Scientist: The target is an HTH hxlR-type domain-containing protein from Candidatus Bathyarchaeota.

Target sequence: MTVKKIFENQIFLILDFIYLNGPVRHRDIAQQTSSRGTLSLSLNSLLKEGLITRQVNTETKPIQTYYQITDKGKNLAEKLREIRKILGS

Starting minibinder: SEEFDLEELLNLFAKVFEVFLTGGSDEEVEIKFLEILEELRRARERLRESSKESGDPKEIYYERILDRLLDKLEEILQIFLEDAREENN

Predicted structure:
């Protein structure tokens, strides 16, 4: 129970979602989170660490923002999944 | 209480990841990572000593879990150390 809750942290859930489903739009990620108020902070943290990239298409109306995992982000997501397996899920 | 010891250490690990992802300094994050790894290594050694004396299957199980977790946490640390080294080079 409790250790799995550590890996249910919003930042890790967003990373894993982008790992599995990327490229994804901001709205797709918003549907996966219970806290929209912190979503931008979590995405900015992932961007700052080079775990994901953001592409903005300003030629469309409305403007479309997509997120994709990086090689560093993929490596981290895979290690986190391995830790979850060790802990029994 | 032994089940909470592992959970509490993994909670500390998750909090350091949150600090790391939310913009702590690279040096501060590295120090906290190393502190957590050392705490986990001490917990493993304490469980190893206790399990040798008790033969408790639960303690042996947690020792094995800590061994596997330490291996993965060191791999995760290397991901971030390699990134920091590339920025400096």
């Amino acid at each position: 129970m409790t250790v799995k809750k550590i890996f249910e942290n919003q930042i890790f859930l967003i990373l894993d979602f982008i790992y599995l489903n990327g490229p994804v739009r901001h709205r797709d990620i918003a549907q996966q989170t219970s806290s929209r108020g912190t979503l931008s902070l979590s995405l900015n943290s992932l961007l700052k660490e080079g775990l994901i990239t953001r592409q903005v298409n300003t030629e469309t109306k409305p403007i479309q923002t997509y997120y994709q995992i990086t090689d560093k982000g993929k490596n981290l997501a895979e290690k986190l999944r391995e830790i979850r397996k060790i802990l029994g899920s | 209480s032994e089940e909470f010891d592992l959970e509490e250490l993994l909670n500390l690990f998750a909090k350091v990841f949150e600090v790391f992802l939310t913009g702590g300094s690279d040096e501060e994050v590295e120090i906290k990572f190393l502190e957590i790894l050392e705490e986990l290594r001490r917990a493993r050694e304490r469980l190893r000593e206790s399990s040798k004396e008790s033969g408790d299957p639960k303690e042996i199980y947690y020792e094995r879990i800590l061994d596997r977790l330490l291996d993965k946490l060191e791999e995760i640390l290397q991901i971030f150390l390699e990134d920091a080294r590339e920025e400096n080079n």

All structures and effects on binding discussed here are computed predictions, not measurements.

How would you describe the impact of N11->F + I76->S on binding?

Colleague: Strongly negative, most likely. In the starting design, our reference, binder N11 on helix 1 only grazes target I6, while binder I76 on helix 3 rests against target L76 and K79. The candidate cannot be placed reliably. Serine may give up needed hydrophobic contact, though the phenylalanine could also contribute.

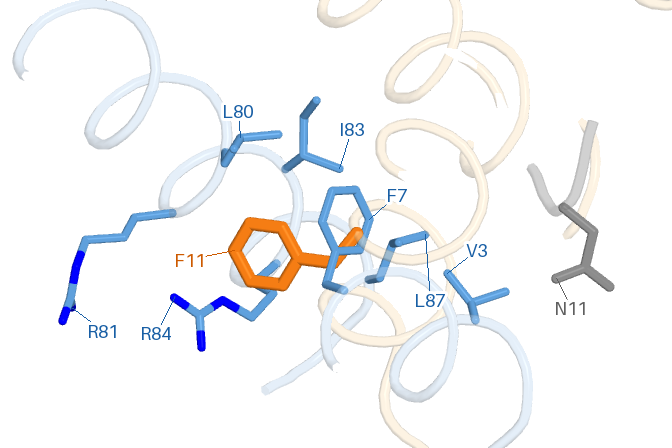
N11->F overlaid on the reference pose, with the old side chain gray, the new one orange, and target residues including F7, I83 and L87 blue. Here and below, any dashes link polar atoms that lie close in one sampled model; the discussion ignores those that don't recur across predictions.

Scientist: If L21->H + R68->M were adopted, would it be worth keeping?

Colleague: No, predicted binding declines. Binder L21 on helix 1 lies against target I11, F12 and E49, whereas the more polar histidine just brushes target S45. Binder position 68 reaches target I86 either way, but binder F17 loses target L76. The damage seems to lie along helix 1.

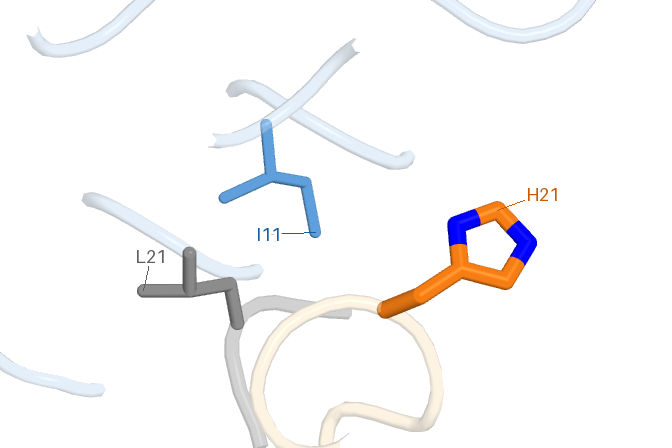
L21->H beside target I11, with the old binder overlaid on the new pose.

Scientist: True or false: compared with the reference, F17->L + I79->S changes binding very little.

Colleague: False; predicted binding deteriorates sharply, with no dependable placement. Binder F17 sits against target F12 and L76, and binder I79 against target K72, N75 and K79. Shrinking both plausibly loosens the two contacting helices at once.

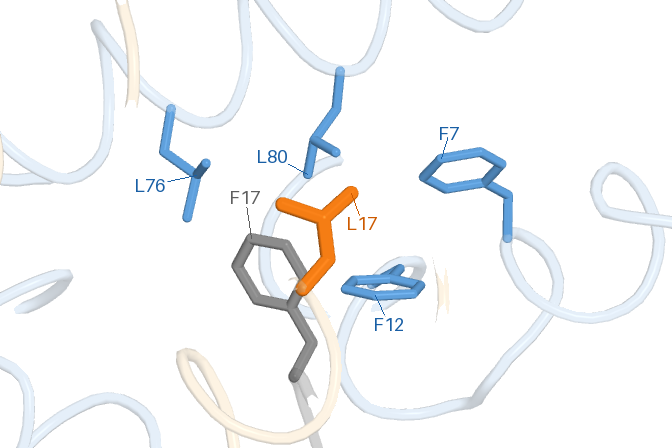
F17->L with target F7, F12, L76 and L80.

Scientist: Is E7->M + L69->Q expected to enhance or reduce affinity?

Colleague: It is expected to reduce it greatly. Binder E7 touches target T2, and binder L69 nestles among target I83, I86 and L87. The new contacts are uncertain, but a polar amide seems poorly suited to that hydrophobic patch.

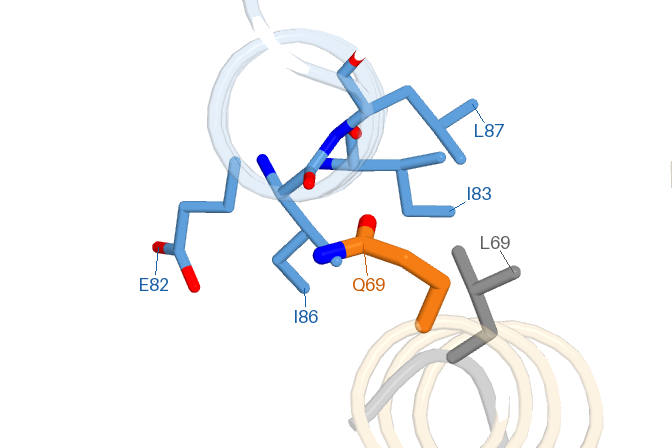
L69->Q overlaid on the reference pose, near target I83, I86 and L87.

Scientist: Does I65->L + L69->F make a better or a worse binder?

Colleague: A much worse one in the prediction, lacking a clear pose. Both original residues lean on target I86 from helix 3. The replacements remain hydrophobic, so I suspect shape, perhaps a ring too bulky for binder position 69.

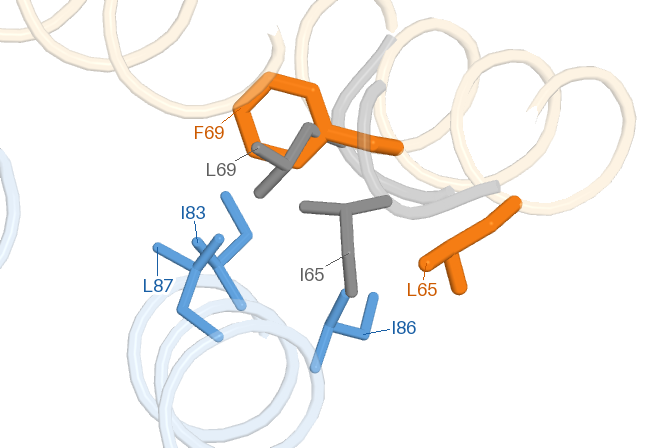
I65->L + L69->F with target I83, I86 and L87.

Scientist: Is binding preserved with K72->H + I79->H?

Colleague: No, it is predicted to fall steeply, and the placement becomes unreliable. Binder K72 forms a salt bridge with target E82 and touches target I83. Histidine, shorter and mostly neutral, would probably lose that bridge, and may also fit poorly where binder I79 lies against the target's lysines.

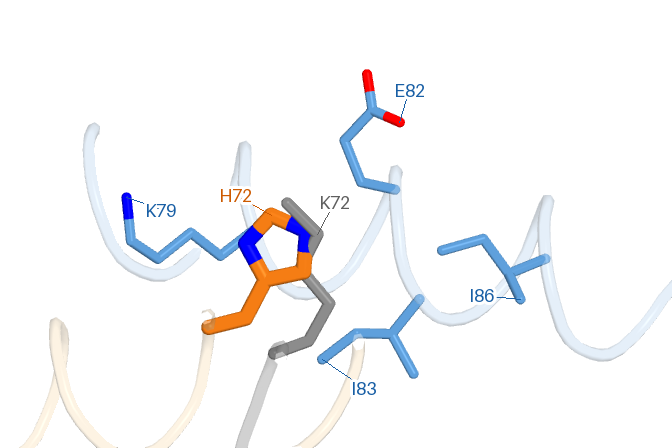
Binder K72->H with target K79, E82, I83 and I86.

Scientist: What impact does L73->Y + I79->D have?

Colleague: A very negative one, most likely; no credible complex emerges. Binder L73 only skims target I83, and tyrosine may need more room. Aspartate at binder position 79 might seem to suit target K72 and K79, but isoleucine probably uses their hydrocarbon stems, which a short acid covers poorly.

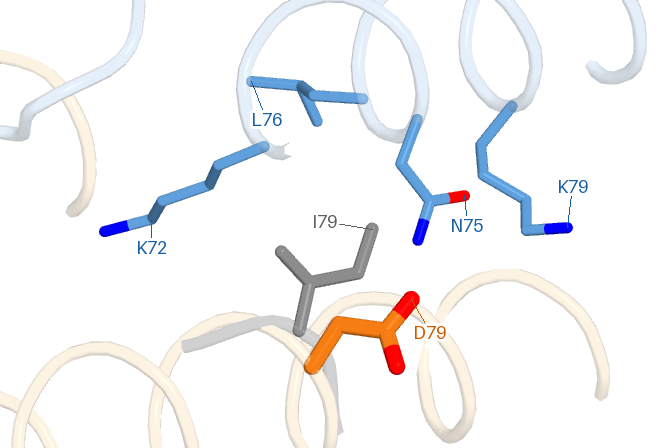
I79->D overlaid on the reference pose, near target K72, N75, L76 and K79.

Scientist: Would R68->I + I79->Y be worth keeping?

Colleague: No, modelled binding declines heavily. With the pose unresolved, I cannot tell whether isoleucine retains binder R68's contact with target I86. Every replacement of binder I79 so far fares badly, suggesting that its aliphatic shape matters, although each comes with another change.

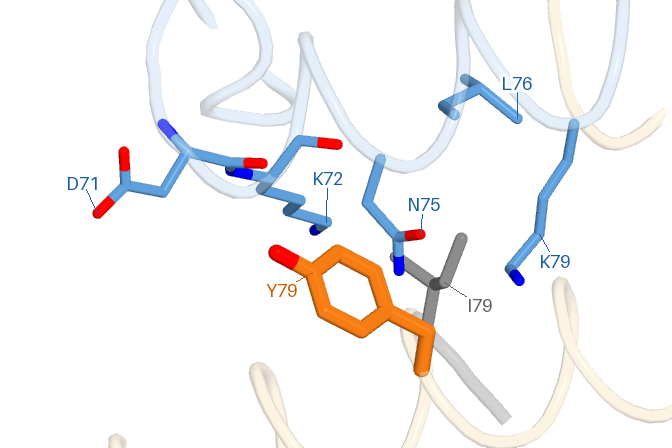
I79->Y with target D71, K72, N75, L76 and K79.

Scientist: True or false: F17->H + L21->H changes binding very little.

Colleague: False; computed binding deteriorates, and the binder's position is uncertain. Binder F17 and L21 together cover target I11, F12 and L76. Two polar rings are probably a poor match for those oily side chains. The starting design remains the reference.

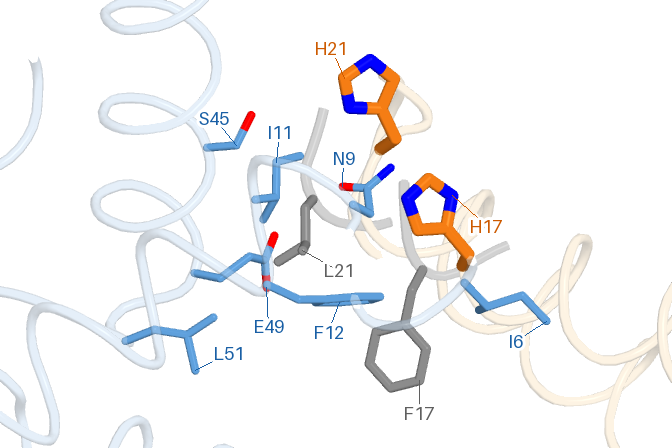
F17->H + L21->H overlaid on the reference pose, near target N9, I11, F12 and E49.

Scientist: Is L21->A + L69->V expected to enhance or reduce affinity?

Colleague: It is expected to enhance it greatly, and this candidate becomes the reference. Binder A21 gives up leucine's contacts, while binder V69 keeps target I86 and L87 but not I83. Helix 1 rearranges its contacts: binder L6 gains target V3, binder L10 trades target L87 for T2, and binder F17 trades target F12 and L76 for N9. Smaller side chains may let the helices settle differently, but the contacts do not readily explain the gain, and neither change can take sole credit.

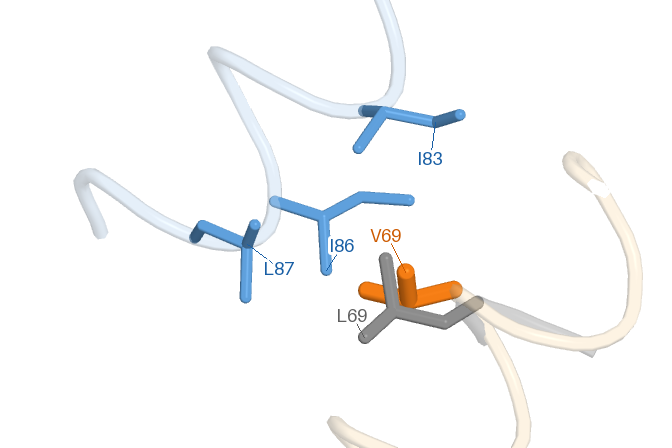
L69->V with target I83, I86 and L87.

Scientist: Does L10->F + F13->M make that reference a better or a worse binder?

Colleague: Much worse, by prediction. Binder position 10 keeps target V3 and I6 and swaps T2 for L87. Binder F13 spans target I6 and I83, whereas methionine reaches only I83. Despite gains elsewhere, binder L6, I76 and F80 lose target V3, L80 and L51 respectively, which suggests a disturbed fit across both helices.

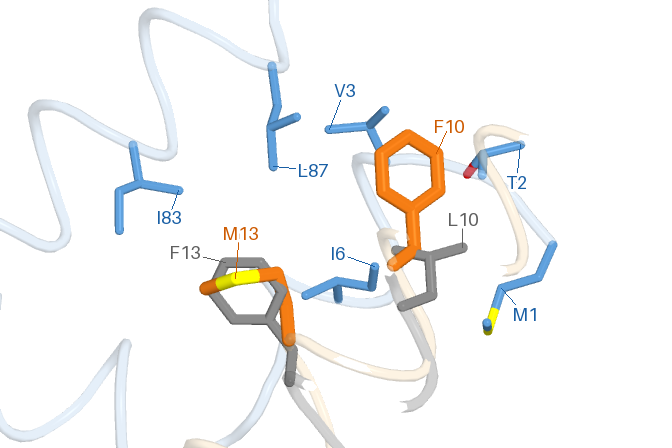
L10->F + F13->M with target T2, V3, I6, I83 and L87.

Scientist: Is binding preserved with L6->E + L73->W?

Colleague: No, predicted binding is reduced. Binder L6 rests on target V3, which glutamate hardly reaches. Binder W73 engages target L80 and I83 more fully than leucine does, and other contacts appear, but binder F13 loses target I83. A charge beside valine, or crowding by tryptophan, may outweigh the added packing.

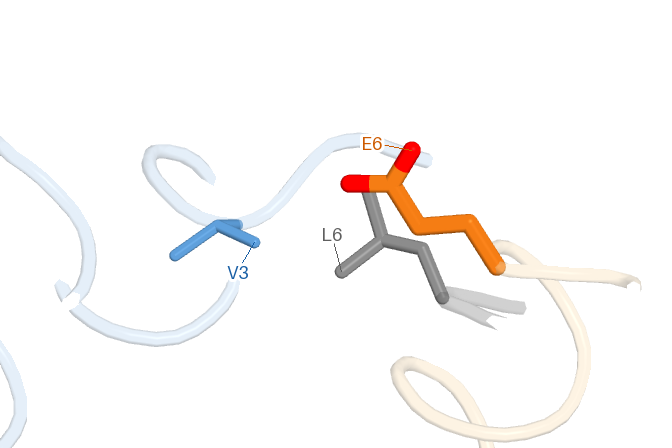
L6->E beside target V3.

Scientist: How would you describe the impact of L73->I + F80->A?

Colleague: Severely negative, most likely, with no trustworthy pose. Binder L73 has only a glancing contact with target I83, but binder F80 lies against target L51, K72 and L76. Removing that ring is the likelier cause, since alanine cannot fill the same space.

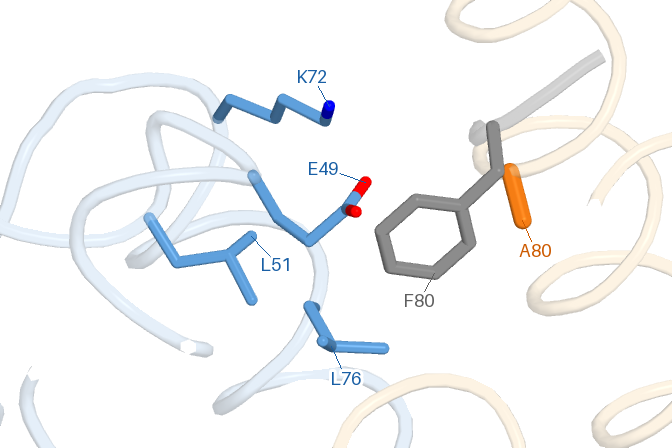
F80->A with target E49, L51, K72 and L76.

Scientist: If A14->L + F20->I were adopted, would it be worth keeping?

Colleague: Yes, predicted binding improves, so both changes join the reference. Binder position 14 has no consistent target contact before or after. Binder F20 touches target E49 and makes a backbone hydrogen bond to target S45; isoleucine instead meets target I11. Binder L10 loses target T2, but binder F17 gains target I11, F12 and L80. The pair may help by seating that ring more fully in the hydrophobic patch.

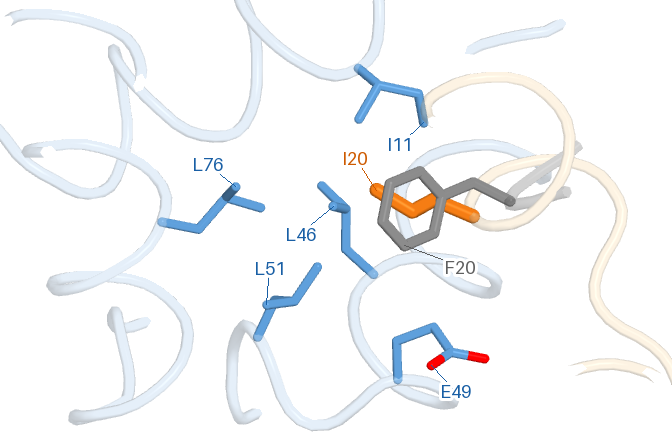
F20->I with target I11, L46, E49, L51 and L76.

Scientist: True or false: against this reference, F17->L + R68->G changes binding very little.

Colleague: False; modelled binding deteriorates markedly. Binder F17 now contacts target I6, N9, I11, F12 and L80, while leucine merely grazes I6 and L80. Glycine nearly abandons binder R68's contact with target I86 and may also destabilize helix 3.

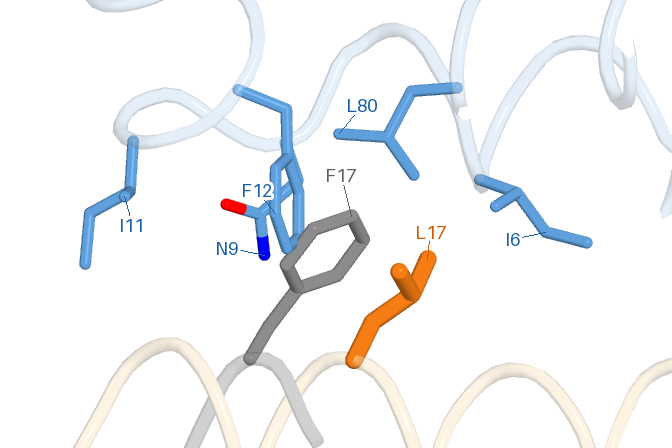
F17->L with target I6, N9, I11, F12 and L80.

Scientist: Is F17->L + I65->K expected to enhance or reduce affinity?

Colleague: It is expected to do neither, so the reference stays. Binder L17 retains only target N9. However, where binder I65 scarcely reaches target I86, lysine lies against it and hydrogen-bonds to the backbone of target S89. Both this candidate and the previous one add contacts to target T2, V3 and F7. Either lysine offsets a cost of F17->L, or glycine causes much of the previous drop; both could be true.

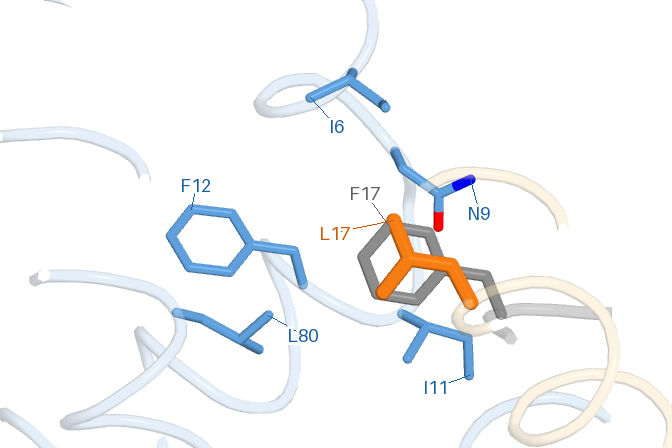
F17->L amid target I6, N9, I11, F12 and L80.

Scientist: Does I65->Y + F80->N make a better or a worse binder?

Colleague: A far worse one, as predicted, without a convincing pose. Binder I65 has little contact to lose, though tyrosine might crowd target I86. Small, polar asparagine seems unlikely to replace binder F80 against target L51, K72 and L76, echoing the alanine candidate.

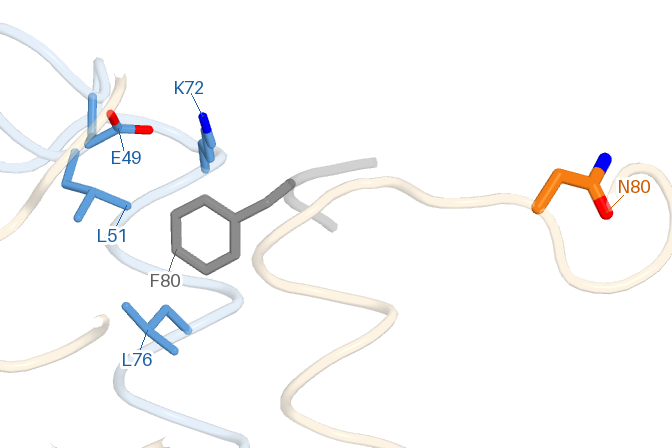
F80->N overlaid on the reference pose, near target E49, L51, K72 and L76.

Scientist: Which design is best overall?

Colleague: The one carrying A14->L + F20->I + L21->A + L69->V, which is predicted to bind far better than the start.

Final sequence: SEEFDLEELLNLFLKVFEVIATGGSDEEVEIKFLEILEELRRARERLRESSKESGDPKEIYYERILDRVLDKLEEILQIFLEDAREENN

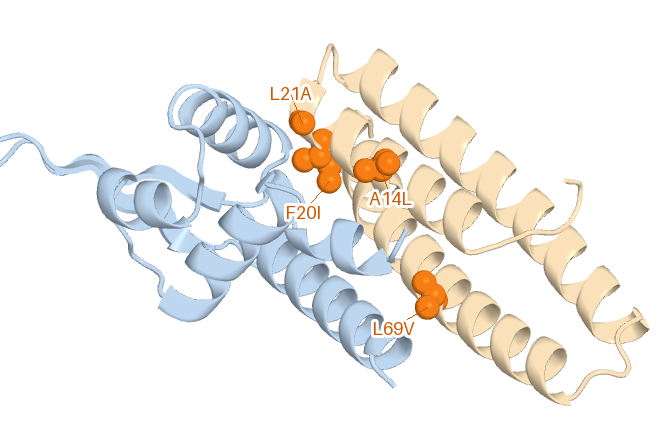
The final complex, with the target pale blue, the binder pale orange, and side chains that differ from the start as orange spheres.

Scientist: What does this target want from a binder?

Colleague: The predictions favor two helices presenting a hydrophobic face edged with charges. On helix 1, aliphatic L6 and L10 cover the target's N-terminal stretch, aromatic F13 bridges target I6, L80 and I83, and F17 reaches the patch around target I11 and F12. Compact binder I20 and A21 both meet target I11 in the final complex, with backbone hydrogen bonds from binder A21 to target S45 and binder G24 to target K48.

On helix 3, they favor a small branched V69 against target I83, I86 and L87, with binder R68 also on I86. Aliphatic binder I76 and I79 flank target K79, and aromatic binder F80 covers target L51 and L76. Binder K72, E75 and D83 form salt bridges with target E82, K79 and K72 respectively.

The predictions argue against polar replacements at binder positions 69, 76 and 79, added rings at 10, 69, 73 and 79, glycine at 68, and removing the ring at 13 or 80. Because the changes come in pairs, each preference is an inference, but overall a close hydrophobic fit is favored over extra bulk.